User: The target is fumarase D from Yersiniaceae.

Target sequence: MVDEKAANQDDVHAVIGYAVALLLEAERPVHLHEIAALLKHEAEKASNEVFKHNCLNALRLIAEKMN

Starting nanobody, numbered sequentially along the chain: QVQLVESGGGLVQAGGSLRLSCAASGRTSSISIMGWFRQAQGKEREFVATIIWMVGLAYYTNSVKGRFTISRDDATNTVYLQMNSLKPEDTAIYYCAATSGGTSLFADKPSDFDYWGQGTQVTVSS

The two are predicted to dock like this:
């Protein structure tokens, strides 16, 4: 179910992996700040709640490591 | 470039099922996101479902959650839309769409997509 995926950790990890892949394909630096900025931007523009929750959960994981 | 060909539309009674197919051909290795949109008479084209090719993540508009399933077949570059529990409100022309990506993790607006199929009519009678 789509709502169940909002809490799915595997989906959250997949979003992070795809964000890294996009940065790599664009030949851009893969830094925690770049990943966080991409996730934040995507969450802000998203109208789909499941995707938005995946982005916000991914952002939270990245933010925990940025110290 | 990329060409998209839809099939599987038709007339079905409410509560019924249909399976749409969209075969991609041409330079398909560049496809990053595929999806389905629909357009009812007198309305704007609206997002139905999308699938992120690399990771297989699928997303849906709220009105089709639990009823529609998008899936992919990597071997044939084909995307499917399984539509169950169809309602008269699902009546529309259904379009397959694809984009080679960019820097976006998600696509759910018509302007996000570069390639479009010709559309297939789905009519759900009450």
């Amino acid at each position: 179910m789509v709502d169940e995926k909002a809490a799915n950790q595997d989906d959250v990890h997949a979003v992070i992996g795809y964000a890294v892949a996009l940065l790599l394909e664009a030949e851009r630096p893969v830094h925690l700040h770049e990943i966080a900025a991409l996730l934040k931007h995507e969450a802000e523009k998203a109208s789909n709640e499941v995707f938005k929750h995946n982005c916000l959960n991914a952002l939270r994981l990245i933010a925990e490591k940025m110290n | 470039q990329v060409q998209l060909v839809e099939s599987g539309g038709g007339l079905v009674q409410a509560g019924g099922s249909l399976r749409l197919s969209c075969a991609a051909s041409g330079r398909t290795s560049s496809i990053s996101i595929m999806g389905w949109f629909r357009q009812a008479q007198g309305k704007e084209r609206e997002f139905v479902a999308t699938i992120i090719w690399m990771v297989g993540l699928a997303y849906y508009t709220n009105s089709v959650k639990g009823r529609f399933t998008i899936s992919r077949d990597d071997a044939t570059n084909t995307v499917y839309l399984q539509m169950n529990s169809l309602k008269p409100e699902d009546t529309a022309i259904y379009y397959c769409a694809a984009t080679s990506g960019g820097t976006s993790l998600f696509a759910d607006k018509p302007s996000d997509f570069d390639y479009w199929g010709q559309g297939t009519q789905v009519t759900v009678s009450s």

Expert: All structures and effects on binding here come from computation rather than experiment.

User: The first step changes the nanobody's I to V at position 52, T to I at 103 and F to V at 106. What happens?

Expert: Predicted binding is much weaker. I52 in CDR2 rests against the target's Y18, while in CDR3, F106 lies against its N48 and F51 and T103 only grazes the surface. The variant has no reliable pose. Both valines shorten contacting side chains, which may leave gaps, but the three effects can't be separated.

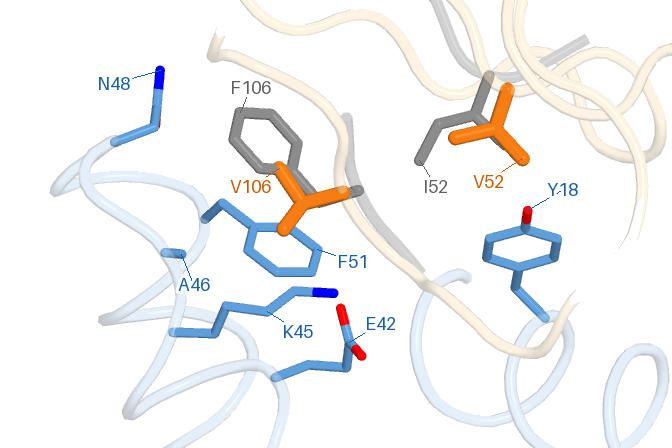
F to V at 106 and I to V at 52 near target Y18, N48 and F51, with old side chains gray, new ones orange and target residues blue. Throughout, dashed lines are the polar contacts of just the one model drawn; only those that persist from model to model count as bonds in the text.

User: What about S to L at position 104 with F to L at 106?

Expert: That is less likely to bind than the baseline, still the starting design, and the model can't place it confidently. Leucine cannot make the hydrogen bond from S104 to the target's K45, and it lacks the flat ring F106 offers to target F51. Either loss could matter.

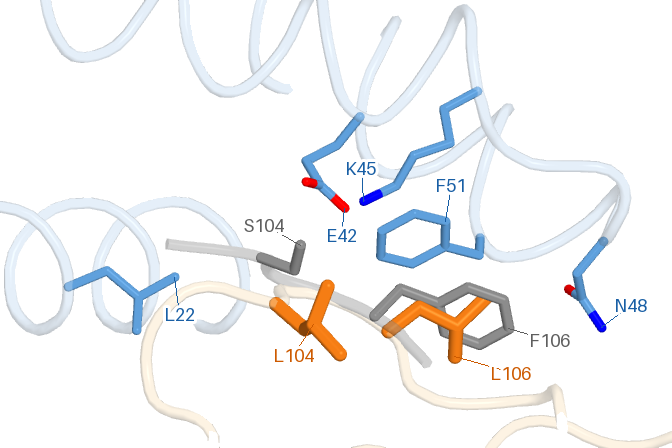
S to L at 104 and F to L at 106, with target K45, N48 and F51.

User: And A to T at position 107?

Expert: Predicted binding is about the same. Neither side chain at this CDR3 position keeps contact with the target, so the baseline stays.

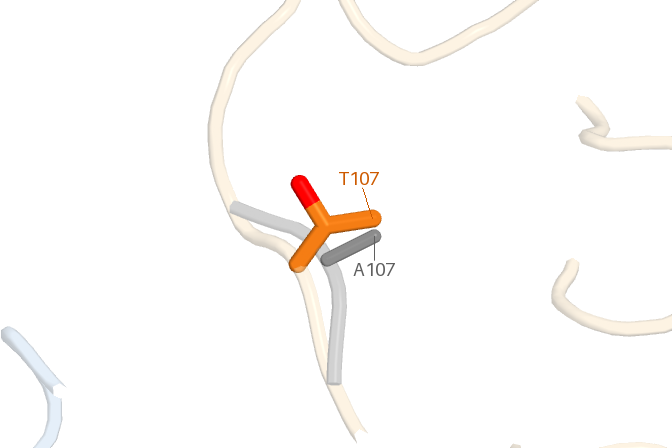
A to T at 107, with no target residue close enough to draw.

User: Next come M to S at position 54, A to T at 58 and T to S at 103.

Expert: The score is essentially level, and none is kept. In CDR2, M54 covers the target's Y18 and A21, whereas serine just brushes Y18. Position 58 stays off the interface and 103 stays marginal. Meanwhile, the binder's L57 gains contact with target V15, and S104 a hydrogen bond to target E42, perhaps offsetting the lost packing.

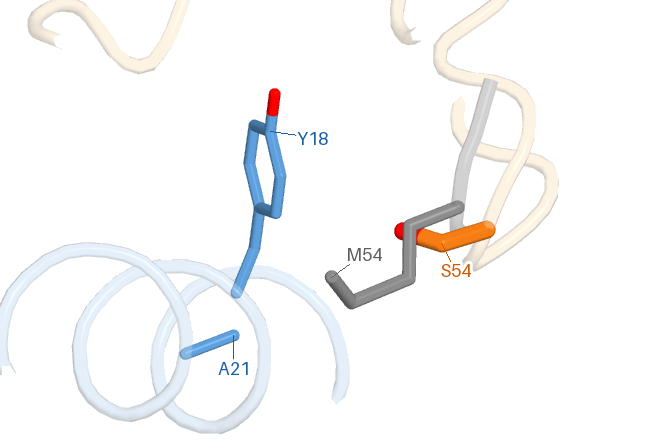
M to S at 54, with target Y18 and A21.

User: How about I to V at position 52 with Y to I at 59?

Expert: The pair is predicted to diminish binding sharply, leaving no dependable pose. Y59 in CDR2 lies against the target's N48, V50 and F51 and hydrogen-bonds to N54. Isoleucine has neither the ring nor the hydroxyl for that job, though the shorter residue at 52 may contribute too.

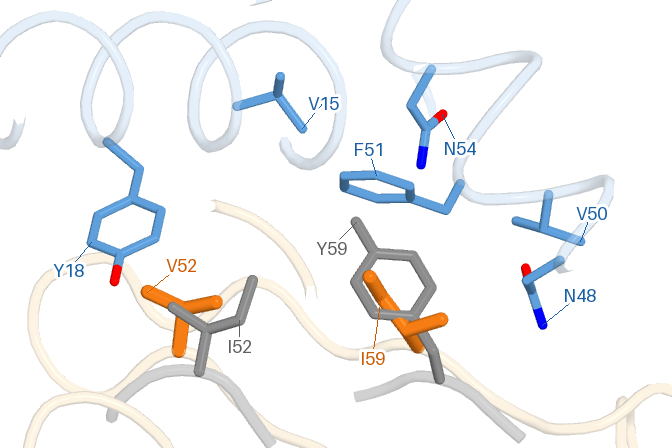
Y to I at 59 and I to V at 52, with target Y18, V50, F51 and N54.

User: Take M to I at position 54, S to N at 104 and F to S at 106.

Expert: This is far inferior by the score, and its placement is uncertain. All three positions touch the target in the baseline. Trading the ring beside target F51 for a small polar group is a plausible cause, but it isn't isolated.

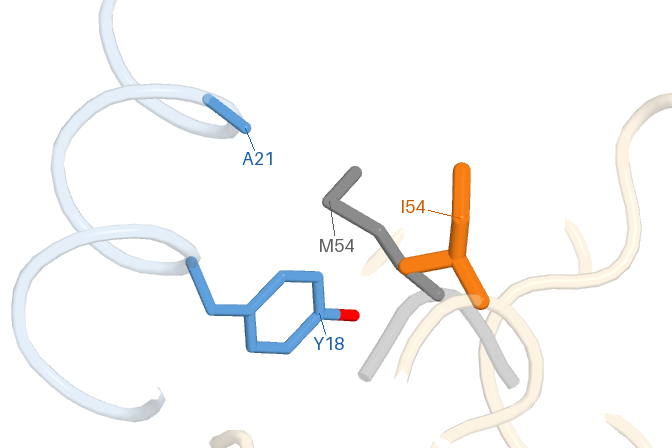
M to I at 54, laid onto the earlier design's pose, with target Y18 and A21.

User: What does F to E at position 106 do alone?

Expert: It is computed to be strongly unfavorable, with no trustworthy pose. Here one mutation is responsible. Glutamate replaces a ring lying against the target's N48 and F51 with a charge that prefers water, which suggests this site needs a largely nonpolar surface.

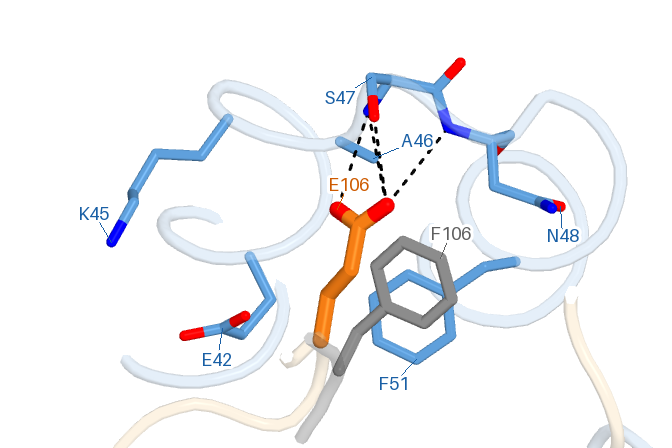
F to E at 106, with target E42, K45, N48 and F51.

User: And L to V at position 105?

Expert: By the model, the nanobody becomes far less likely to bind. L105 in CDR3 nestles among the target's helical residues Y18, A19, L22, E42 and F51, and its backbone hydrogen-bonds to E42. With valine, no clear pose emerges. It is also hydrophobic, but being shorter and branched next to the backbone, it probably can't fill this pocket.

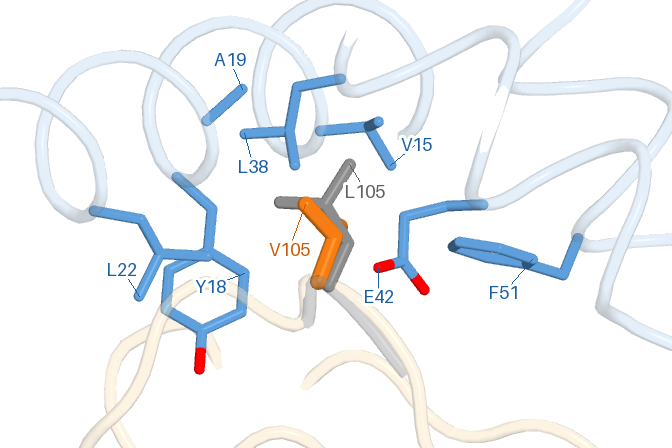
L to V at 105, with target Y18, A19, L22, E42 and F51.

User: Suppose we combine S to Y at position 32, G to A at 102 and L to F at 105.

Expert: Predicted binding is weaker, despite added contacts. In CDR1, S32 only skims the target's Y18, whereas Y32 meets L22 and E25 and hydrogen-bonds to E25. Position 102 still just grazes target L22. F105 additionally reaches target V15 and L38, but its backbone bond moves from E42 to Y18, and S104 loses its bond to target K45. The bulkier ring may shift the loop, although the other mutations cloud that reading.

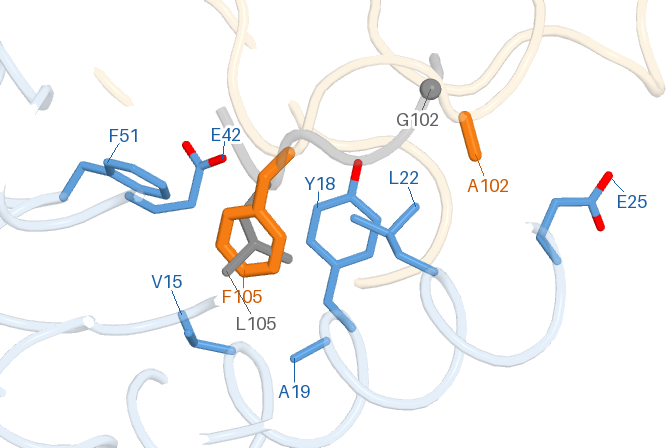
L to F at 105 and G to A at 102, with target V15, Y18, L22 and E42.

User: What about F to Y at position 106 with S to E at 111?

Expert: Together they are predicted to boost binding, and both enter the baseline. Y106 keeps the contacts with the target's N48 and F51, adds A46 and hydrogen-bonds to N48, although the binder's D108 loses its bond to target S47. A ring with a polar tip seems suited to this meeting of loop and helix. Position 111 has no lasting contact before or after, so tyrosine is the likelier contributor, without being isolated.

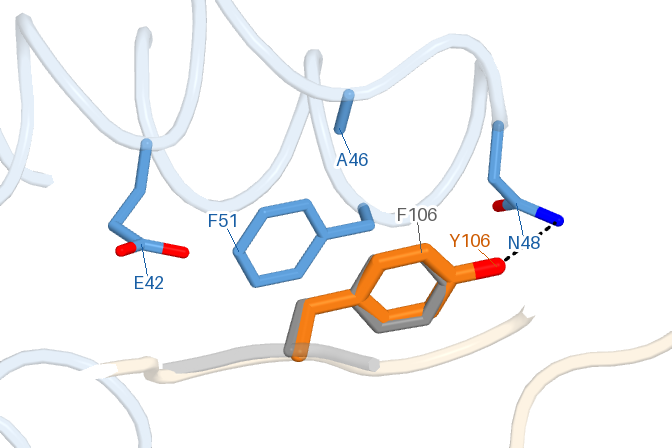
F to Y at 106, with target A46, N48 and F51.

User: From there, try I to V at position 52, S to D at 104 and L to V at 105.

Expert: The combination is computed to be highly unfavorable and has no settled pose. Valine at 105 already carries a large predicted penalty alone, so it may be explanation enough. Aspartate at 104 could pair with the target's K45, but might also be repelled by nearby E42.

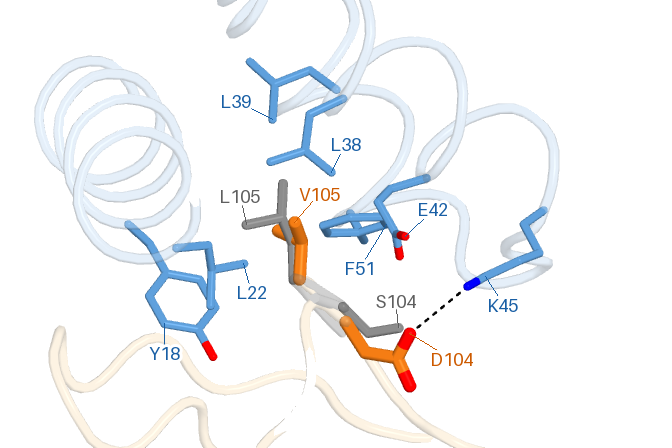
L to V at 105 and S to D at 104, with target Y18, L22, E42 and K45.

User: And T to V at position 99, S to G at 100 and Y to F at 106?

Expert: That is inferior to the baseline by the score. F106 retains the packing against the target's A46, N48 and F51 but gives up the hydrogen bond to N48, and S104 loses its bond to target K45. This fits a useful role for the hydroxyl, though 99 and 100, both off the interface, could affect the shape of CDR3.

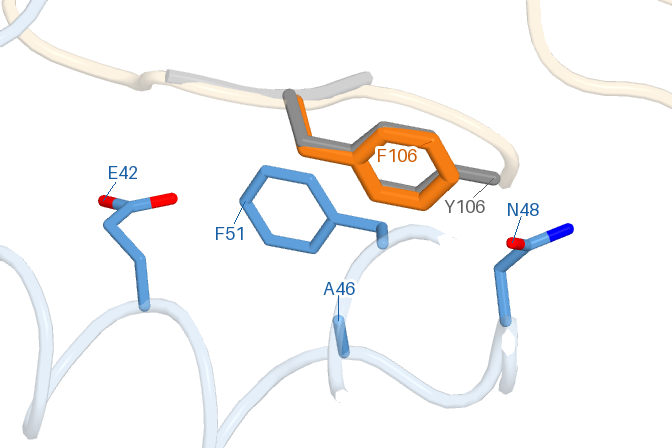
Y to F at 106, with target A46, N48 and F51.

User: How does L to F at position 105 with Y to H at 106 fare?

Expert: It is much less likely to bind, by the model, and the pose is unresolved. Phenylalanine may crowd the pocket that leucine fills between the target's Y18, L22 and F51. Histidine is a smaller, more polar ring than tyrosine and may cover F51 less well. Their shares are unknown.

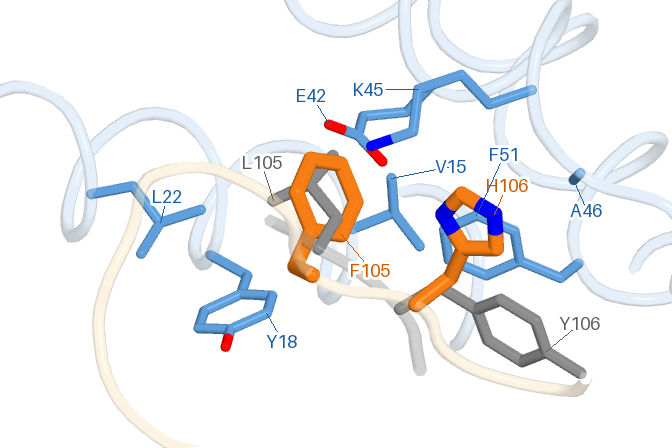
L to F at 105 and Y to H at 106, with target Y18, L22, E42 and F51.

User: What of T to L at position 99?

Expert: Predicted binding is stronger, and L99 joins the baseline. Neither residue has a persistent contact with the target, so the contacts don't explain the gain. An effect on how CDR3 sits is possible but speculative.

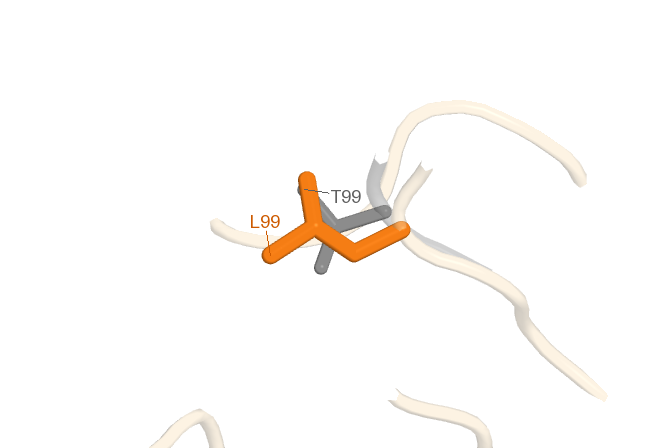
T to L at 99, with no target residue close enough to draw.

User: Next are M to S at position 54, L to F at 57 and Y to L at 106.

Expert: These are predicted to diminish binding greatly, with no convincing pose. L57 in CDR2 sits against the target's D11 and A14, where a ring may be too bulky, and leucine at 106 gives up both the ring and the bond to target N48. S54 appeared in an earlier neutral step, so the other two are more suspect.

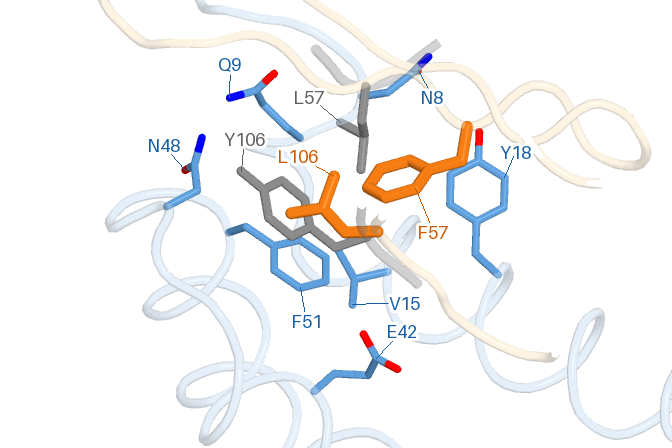
Y to L at 106 and L to F at 57, with target V15, Y18, N48 and F51.

User: What about S to R at position 100, G to I at 102 and A to T at 107?

Expert: This is superior by the score, and all three are carried forward. G102 only brushes the target's L22, while I102 lies across Y18, A21, L22 and E25, with a backbone hydrogen bond to E25. S104 also gains a bond to target E42. Positions 100 and 107 remain out of steady contact, and T107 alone was neutral. Covering that largely nonpolar helix face probably helps, though R100 could contribute.

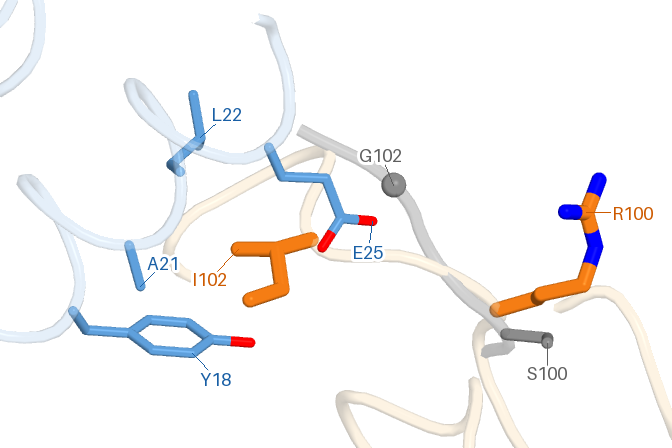
G to I at 102 and S to R at 100, with target Y18, A21, L22 and E25.

User: Then S to D at position 32 with I to G at 102?

Expert: Predicted binding is far weaker. Glycine gives up isoleucine's packing and backbone bond, keeping only a light touch on the target's L22. At 32, a serine that skims target Y18 becomes an aspartate close to the likewise negative target E25. Lost packing and repulsion may both count.

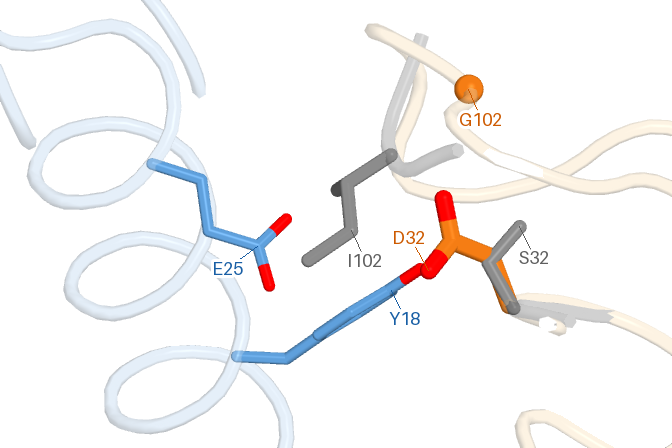
I to G at 102 and S to D at 32, with the old binder laid onto the new pose beside target Y18 and E25.

User: And L to F at position 57 with Y to D at 106?

Expert: The pair is computed to be very unfavorable, and the model finds no firm pose. Aspartate puts a charge where tyrosine's ring meets the target's F51, echoing glutamate there. That could mask whatever F57 does near target D11 and A14.

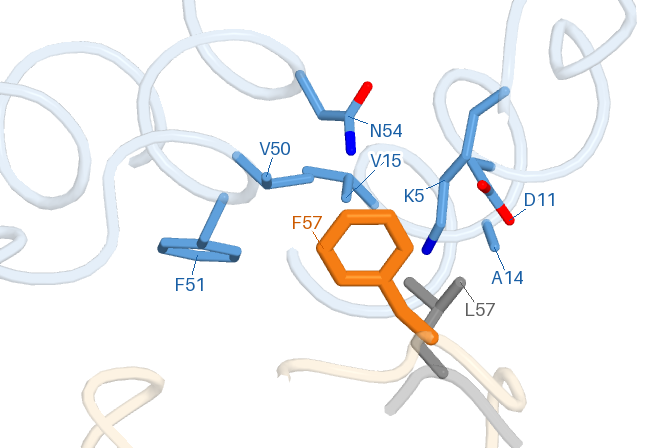
L to F at 57, with target D11, A14 and V15.

User: What happens with I to R at position 33 and Y to E at 59?

Expert: Predicted binding drops steeply, with no credible pose. I33 in CDR1 only grazes the target's Y18, while Y59 lies against V50 and F51 and bonds to N54. Replacing that ring with a charge seems the larger disruption, but arginine could also disturb CDR1.

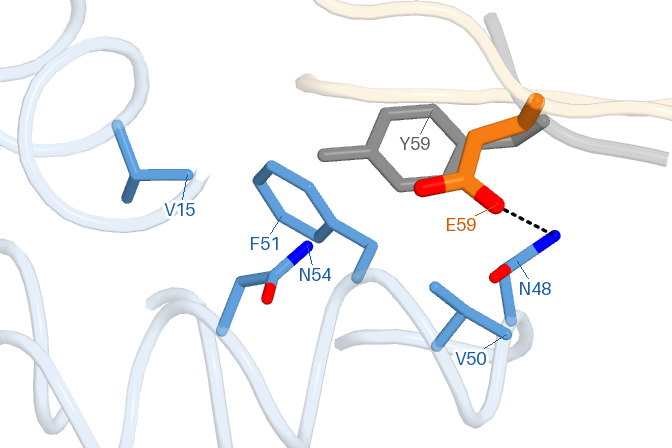
Y to E at 59, with target V50, F51 and N54.

User: Which design is best overall?

Expert: It is the baseline carrying L99, R100, I102, Y106, T107 and E111. It is far superior to the start by the score, with a confidently predicted interface.

Final sequence: QVQLVESGGGLVQAGGSLRLSCAASGRTSSISIMGWFRQAQGKEREFVATIIWMVGLAYYTNSVKGRFTISRDDATNTVYLQMNSLKPEDTAIYYCAALRGITSLYTDKPEDFDYWGQGTQVTVSS

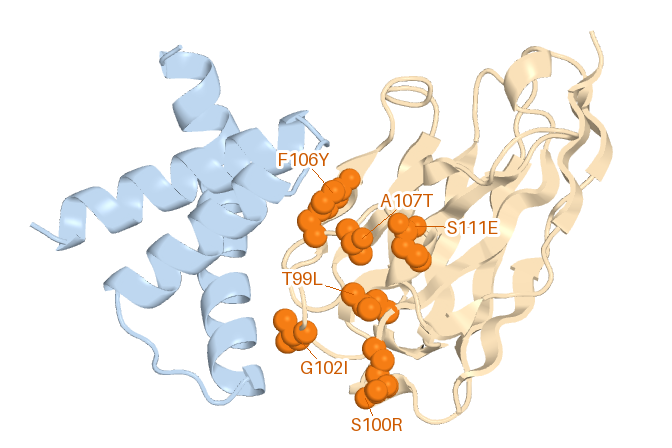
The final complex, with the target pale blue, the binder pale orange and side chains that differ from the start as orange spheres.

User: So what does this target want from a binder?

Expert: The predictions favor hydrophobic coverage of its helices, edged with hydrogen bonds. In CDR3, they favor leucine at 105 in the pocket around target Y18, L22 and F51, tyrosine at 106 against F51 and bonded to N48, and isoleucine at 102 across Y18, A21, L22 and E25. Serine at 104 supplies bonds to target E42 and K45. Leucine at 99 is also favored, for reasons the contacts don't reveal.

In CDR2, the preferred design keeps tyrosine at 59 against target V50, F51 and N54, and nonpolar I52, M54, V55 and L57 along the helix from D11 to A21, though 54 appears more forgiving. The backbone of framework Y60 bonds to target N48.

The clearest things to avoid, by the model, are shortening 105 to valine and putting a negative charge at 106. With less certainty, since these mutations came in groups, the predictions also argue against phenylalanine at 105, losing the ring at 59 or 106, trimming 52 or 102, and placing an acidic side chain beside the target's E25.